The target was a peptide deformylase from Bacilli: MAIYEIVKFPNSVLTTPAKPVEKVTPNVLRVLNNMYETMKFANGIGLAAPQVNILKRIAVVDVEDGKGRLDLINPVILEGRDEEIGPDGCLSIPGLFGDTPRYRYIRVQMWNTAGEVIEFEETDFRARCIQHEIDHLDGILFTSRAVRLYREEAEPTPTGKRKKNGQ

The starting design was a 68-residue minibinder: QKSYAEEFNELFRLLWDAFREFMRKVGAPTIKDLEKELEKLKKKPEYKKFPPKLIEKVHRVALWFMRQ

Predicted structure:
């Protein structure tokens, strides 16, 4: 078990499309487990392999909704509907969050851990997280989709600004 | 009658709708502003029908949302 270092913006690996895995090997499964531990250590709900400098189409999601951990392997969104604006953020861009349009309902095709193709539907919060991670696999950061960005307020400095206003 | 996941998503929807309304009014909230708003929301009547542990978990996950 290993905790990976999470790559931070503006590292170019974050905007490089990942390559599909050719089969689910013991190494792929080990990377998924290490990614899960890395995500939990960082108090995250999703982590994609490019965020740990691995350009494979794999990610992990656990939104703690009681449905457990989800391993995404070669995922593709086949269908999405009912787009809505909601909050978004990223372990690779700490202190920044935003509003992004994402589908409320998605149908996903991917591989399971046995390398079999499966399909499932997902909704709401879990669907938003899955779309966020698939974007990482396509080299897309949430900032490119955001209709508005916000910065976490820092503690005041002798010369620093303490307030932010929207436009 | 409702599963855990269904209750989780219902609570998440309440927080999400309130978050969007807050963002619309404030324009550029910090994460700290969002945390204060989330604390206000959990005191509202529509939240009282949910188990307190579920409210706490959904609140925590909403804050973790910024760490995907």
């Amino acid at each position: 078990m290993a905790i990976y270092e999470i790559v931070k913006f503006p590292n170019s690996v974050l905007t490089t499309p990942a390559k599909p895995v050719e089969k689910v090997t013991p190494n792929v499964l080990r990377v998924l487990n290490n990614m899960y531990e890395t995500m939990k250590f960082a108090n995250g709900i999703g982590l994609a392999a490019p965020q740990v400098n691995i350009l494979k189409r794999i990610a992990v999601v656990d939104v703690e909704d009681g449905k457990g951990r989800l391993d995404l392997i070669n995922p593709v969104i086949l269908e999405g509907r009912d787009e809505e604006i909601g909050p978004d953020g990223c372990l690779s861009i700490p202190g920044l969050f935003g509003d992004t349009p994402r589908y409320r309902y998605i149908r996903v095709q991917m591989w399971n851990t046995a390398g079999e193709v499966i399909e499932f539907e997902e909704t709401d919060f879990r669907a938003r997280c899955i779309q966020h991670e698939i974007d990482h696999l396509d080299g897309i950061l949430f900032t490119s989709r955001a209709v508005r960005l916000y910065r976490e307020e820092a503690e005041p400095t002798p010369t620093g600004k303490r307030k932010k206003n929207g436009q | 009658q409702k599963s855990y996941a269904e209750e989780f998503n219902e609570l998440f929807r309440l927080l999400w709708d309130a978050f969007r309304e807050f963002m619309r009014k404030v324009g550029a909230p910090t994460i700290k502003d969002l945390e204060k708003e989330l604390e206000k929301l959990k005191k509202k009547p529509e939240y009282k029908k949910f188990p307190p542990k579920l409210i706490e978990k959904v609140h925590r996950v909403a804050l973790w949302f910024m760490r995907q």

The binder's first and third helices met a site containing target Ile45, Pro87 and Phe125, bordered by acidic Glu64, Glu84 and Asp124. A further patch involved target Phe97, Tyr150 and Glu152. All structures and binding effects here were computed, not measured.

With Tyr4→Ile, Arg13→Lys and Arg67→Lys, the starting design's predicted hold on the target loosened. Binder Tyr4 had rested on target Asp65 and Gly66, and binder Arg13 had formed salt bridges with target Glu84 and Asp124, while binder Arg67 made only glancing contact. The variant could not be placed reliably, leaving the cause open.

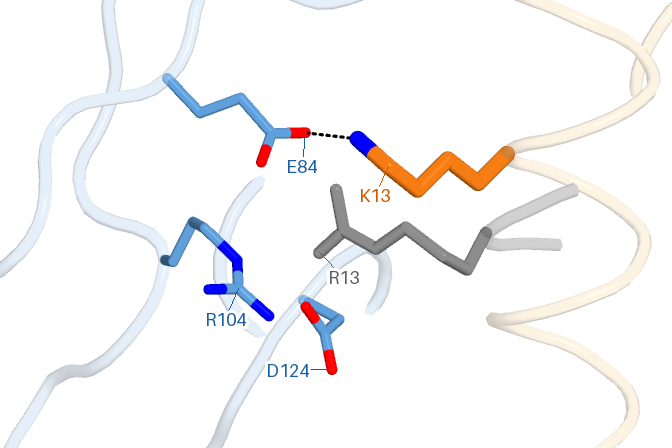
Arg13→Lys near target Glu84, Arg104 and Asp124, with the old side chain gray, the new one orange and target residues blue. Each close-up shows one of several predicted models, with close polar atoms joined by dashes; some don't hold up in repeat predictions, and the text doesn't count them.

Applied to the starting design, still the current lead, Phe8→His, Lys57→Gln and Met66→Arg disfavored predicted binding. Binder Phe8 and Met66 had touched the rings of target Phe125 and Phe97, respectively, and binder Lys57 had paired with target Glu64. Losing nonpolar surface and a charge pair may have hurt, but no dependable model of the complex emerged.

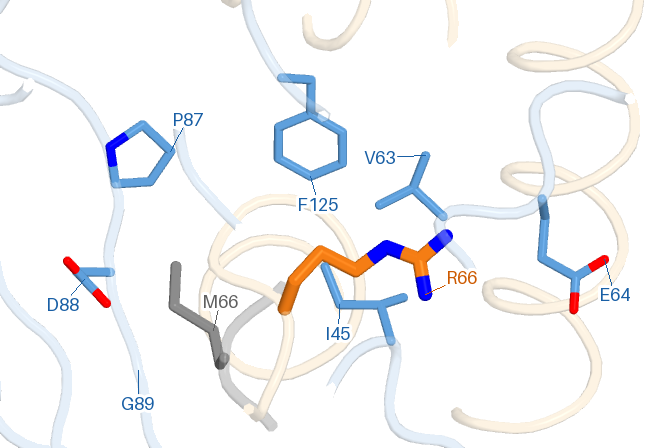
Met66→Arg with target Ile45, Pro87 and Phe125.

As a variant of the current lead, Ala5→Thr with Arg20→Ile and Trp64→Lys was predicted to be a much stronger binder. Binder Thr5 added a hydrogen bond to the backbone of target Asp65, and Ile20 settled against target Glu84 and Gly86, where arginine had made little contact. Binder Lys64 kept tryptophan's contacts with target Asn43 and Ile45, adding a hydrogen bond to the former and a salt bridge to target Glu64. Any of these could have helped, and all three edits were carried forward.

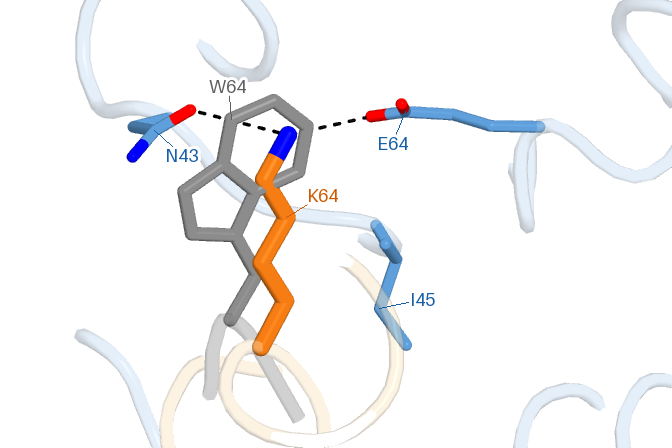
Trp64→Lys beside target Asn43, Ile45 and Glu64.

Ala28→Ile, Ile31→Asn and Phe65→His were predicted to be strongly detrimental to binding relative to the current lead. Binder Ile28 gained contacts around target Phe97, but Asn31 lost isoleucine's contact with target Glu152. Binder His65 kept phenylalanine's partners, though its polar ring may have suited target Ile45 and Phe125 less well.

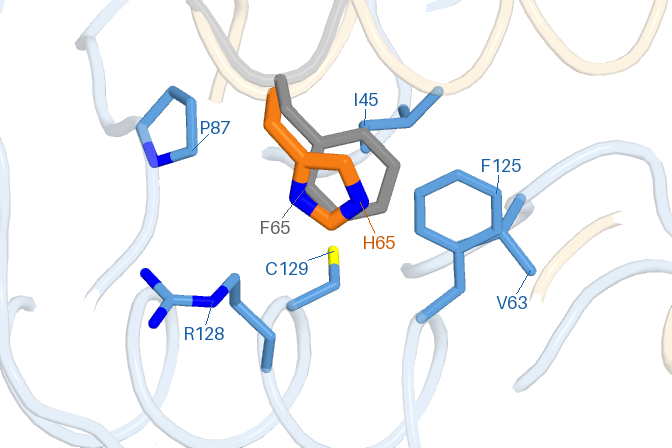
Phe65→His among target Ile45, Phe125 and Arg128.

With Tyr4→Gln, Pro29→Phe and Thr30→Lys, the modelled hold on the target loosened greatly. Binder Gln4 gave up target Asp65 and Gly66, Phe29 shifted from target Tyr150 to Phe97, and Lys30 stayed against target Glu153. Binder Lys57 also lost its salt bridge. Removing proline may have unsettled the binder's loop, although that edit was not tested alone.

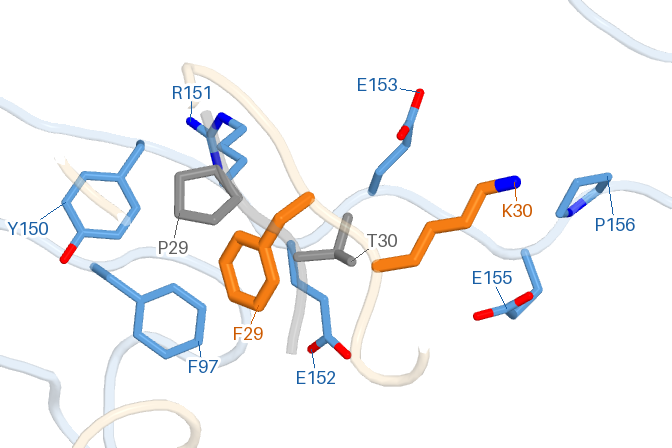
Pro29→Phe and Thr30→Lys near target Phe97, Tyr150 and Glu153.

Applied to the current lead, Phe12→Met, Trp16→Val and Ala28→Asn favored predicted binding. Binder Met12 remained on target Phe125, and binder Asn28 stayed marginal. Binder Val16 lost tryptophan's hydrogen bond to target Glu84 but kept target Pro87 and Phe125. Meanwhile binder Phe65 gained target Val63 and Pro87, suggesting that smaller neighbors let it seat better. The edits were kept.

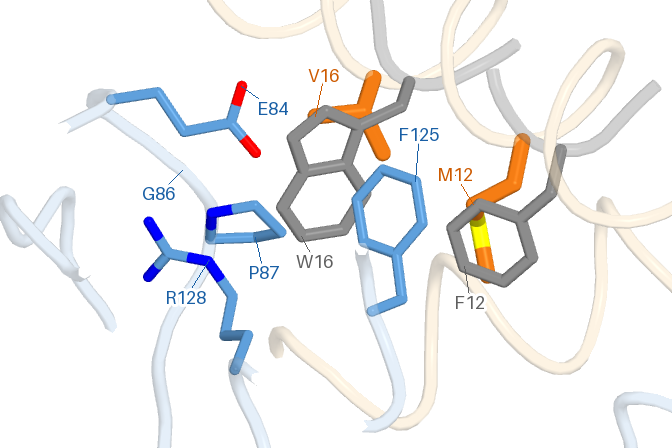
Trp16→Val and Phe12→Met near target Glu84, Pro87 and Phe125.

The variant carrying Val16→Ile, Ile20→Leu and Leu38→Phe was computed to be a stronger binder than the current lead, and replaced it. Binder Ile16 still touched target Pro87 and Phe125, Leu20 still lay on target Gly86, and binder position 38 remained without lasting target contact. These unchanged contacts did not explain the gain.

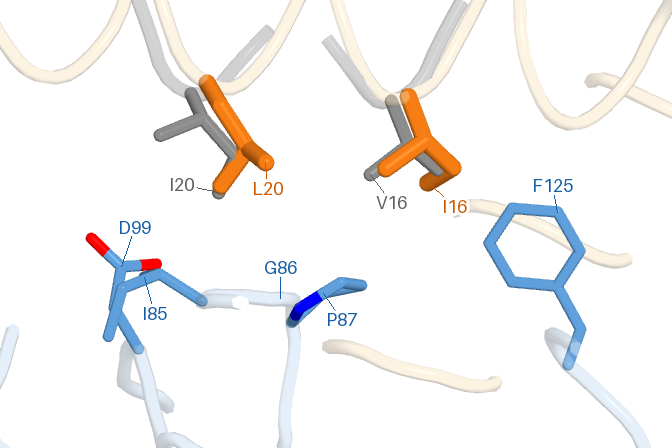
Ile20→Leu and Val16→Ile beside target Gly86, Pro87 and Phe125.

Thr5→Ser, Leu20→Arg and Lys64→Glu were expected to be highly detrimental to binding. Binder Ser5 kept threonine's hydrogen bond but lost its packing, while Arg20 traded target Gly86 for a salt bridge with target Glu84. The charge reversal at binder position 64 removed contact with target Ile45 and the bridge to target Glu64, which would plausibly repel another acid.

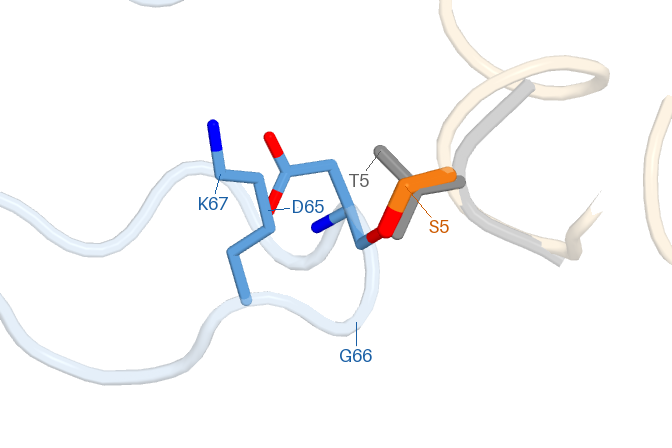
Thr5→Ser beside target Asp65, Gly66 and Lys67.

With Glu37→Tyr, Lys49→Gly and His59→Gln, the predicted hold weakened sharply. None of these binder positions steadily touched the target before or after, yet binder Pro29 and Ile31 lost contacts with the patch around target Phe97 and Tyr150. An indirect effect on the binder's shape was a possible cause.

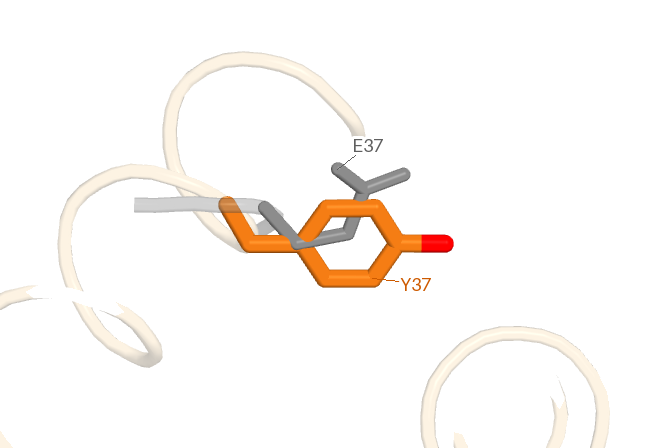
Glu37→Tyr, with no target residue near enough to draw.

Applied to the current lead, Arg13→Lys, Ile16→Lys and Phe65→Tyr strongly disfavored modelled binding. Binder Lys13 lost arginine's salt bridges while staying near the positive target Arg104, suggesting that charge alone could not replace the broad guanidinium group. Binder Lys16 paired with target Glu84 but brought charge to a nonpolar surface. Binder Tyr65 lost target Pro87 and hydrogen-bonded to the backbone of target Phe125.

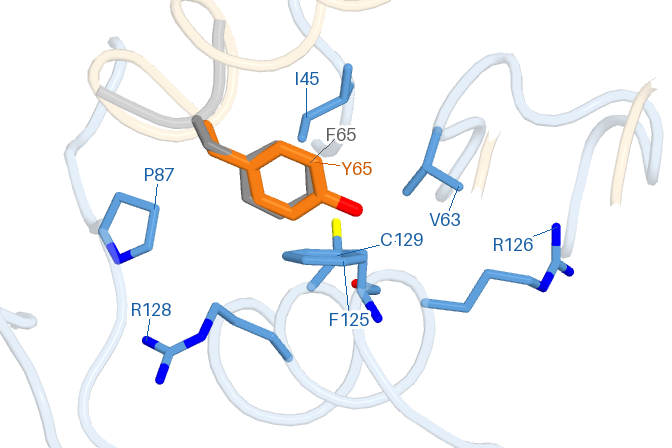
Phe65→Tyr among target Ile45, Pro87 and Phe125.

As a variant of the current lead, Asn9→Phe with Val61→Ile and Phe65→His was predicted to bind far more weakly. Binder Asn9 had only grazed target Phe125, Val61 had touched target Glu64, and Phe65 had occupied the target's nonpolar center. Histidine was again a suspect, but the new arrangement was too uncertain to interpret.

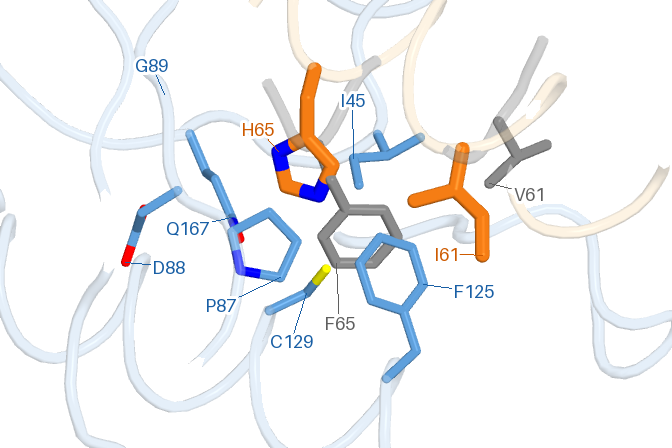
Phe65→His and Val61→Ile with target Ile45, Pro87 and Phe125.

Met12→Lys, Ile16→Met and Arg24→Tyr were computed to be very detrimental to binding. Binder Lys12 added salt bridges to target Glu84 and Asp124, Met16 kept isoleucine's partners, and Tyr24 lost a faint contact with target Arg148. The new bridges may not have repaid placing a charge against target Phe125, or losing the backbone hydrogen bond between binder Ile31 and target Glu152.

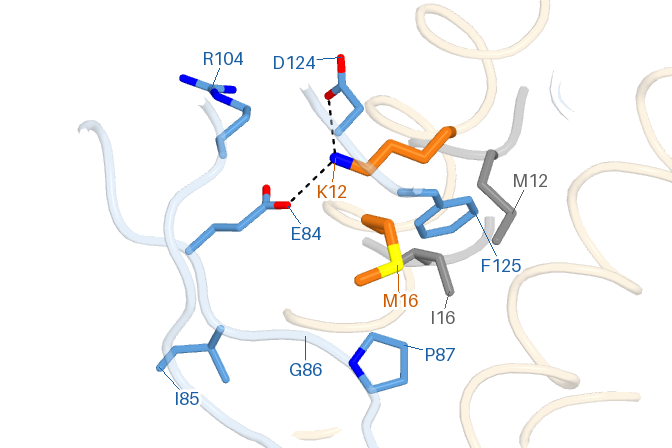
Ile16→Met and Met12→Lys near target Glu84, Pro87, Asp124 and Phe125.

With Leu20→Asn, Thr30→Asn and Ile31→Asn, the computed hold loosened greatly. Binder Asn20 exchanged packing for a hydrogen bond to the backbone of target Ile85. Binder Thr30 and Ile31 had together covered target Phe97 and Glu152 through Ala154, whereas neither asparagine stayed in contact. Release of this patch probably contributed.

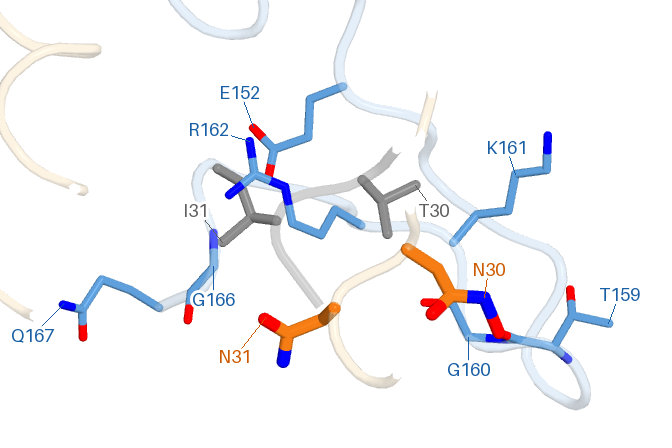
Thr30→Asn and Ile31→Asn with target Glu152, Thr159 and Gly160.

Applied to the current lead, Met12→Phe, Lys57→Asn and Phe65→Gln heavily disfavored predicted binding. Binder Phe12 stayed on target Phe125. Binder Asn57 lost the bridge to target Glu64, though binder Arg60 formed one instead. Binder Gln65 no longer reached target Val63 or Arg128, consistent with a flexible amide filling the space less well than a ring.

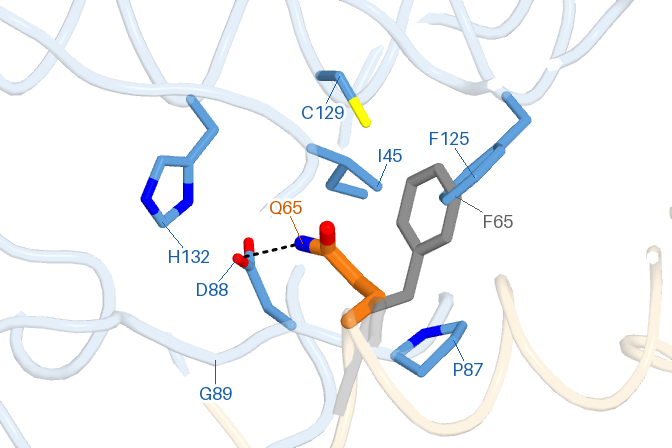
Phe65→Gln among target Ile45, Pro87 and Phe125.

The variant carrying Pro29→Val, Lys64→Thr and Met66→Trp was modelled as a weaker binder than the current lead. Binder Val29 only brushed target Tyr150, where proline had packed, and Thr64 lost the bridge to target Glu64. Binder Trp66 added hydrogen bonds to target Gly98 and Asp99, apparently without making up the difference.

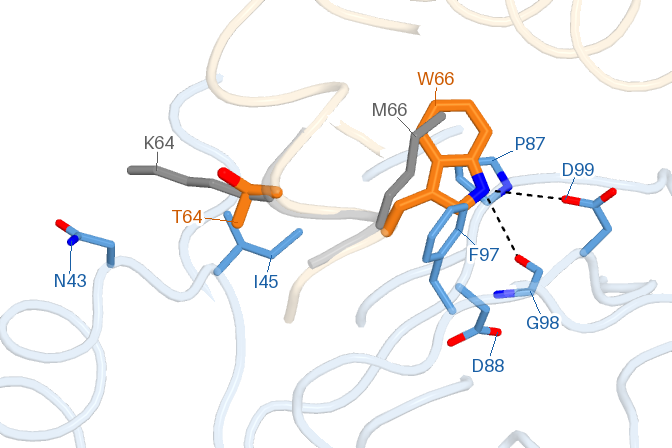
Met66→Trp and Lys64→Thr near target Ile45, Phe97, Gly98 and Asp99.

Asn9→His, Gly27→Arg and Phe65→Tyr were predicted to be roughly neutral for binding, and the current lead was retained. Binder His9 gained a hydrogen bond to target Asp65, while Arg27 lost glycine's backbone bond to target Arg148. Binder Tyr65 kept most of phenylalanine's contacts and again bonded to the backbone of target Phe125. Tyrosine thus seemed tolerable, pointing toward the two lysines as the problem in the earlier Tyr65 variant.

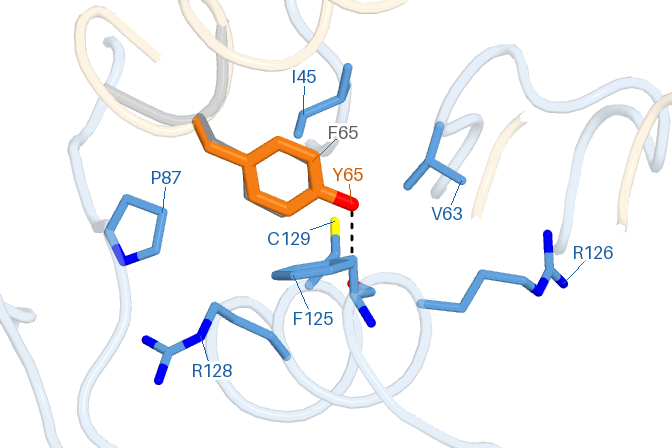
Phe65→Tyr among target Ile45, Phe125 and Arg128.

The best design, predicted to bind far better than the start, carried Ala5→Thr, Phe12→Met, Trp16→Ile, Arg20→Leu, Ala28→Asn, Leu38→Phe and Trp64→Lys: QKSYTEEFNELMRLLIDAFLEFMRKVGNPTIKDLEKEFEKLKKKPEYKKFPPKLIEKVHRVALKFMRQ

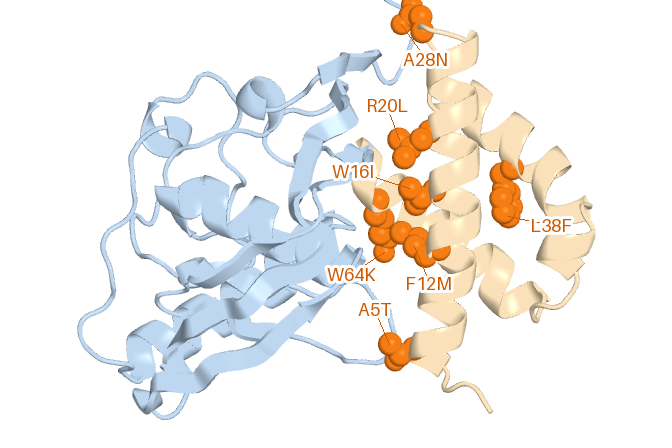
The final complex, with the target pale blue, the binder pale orange and side chains that differ from the start as orange spheres.

Because edits came in groups, preferences at single positions remained inferences. The predictions favored a nonpolar center over target Ile45, Gly86, Pro87 and Phe125, supplied by binder Met12, Ile16, Leu20 and Phe65, with tyrosine a possible alternative at 65. Around it, they favored binder Arg13 facing target Glu84 and Asp124, binder Lys57 and Lys64 facing target Glu64, and binder Thr5 both packing against and hydrogen-bonding to target Asp65. They also favored keeping binder Pro29, Thr30 and Ile31 against target Phe97, Tyr150 and Glu152 through Ala154.

The predictions went against variants with lysine at binder position 12, 13 or 16, histidine or glutamine at 65, or asparagine at 31, and against those that replaced Lys57 or Lys64. New salt bridges and hydrogen bonds did not reliably offset lost packing, and even positions away from the target were not necessarily safe to edit.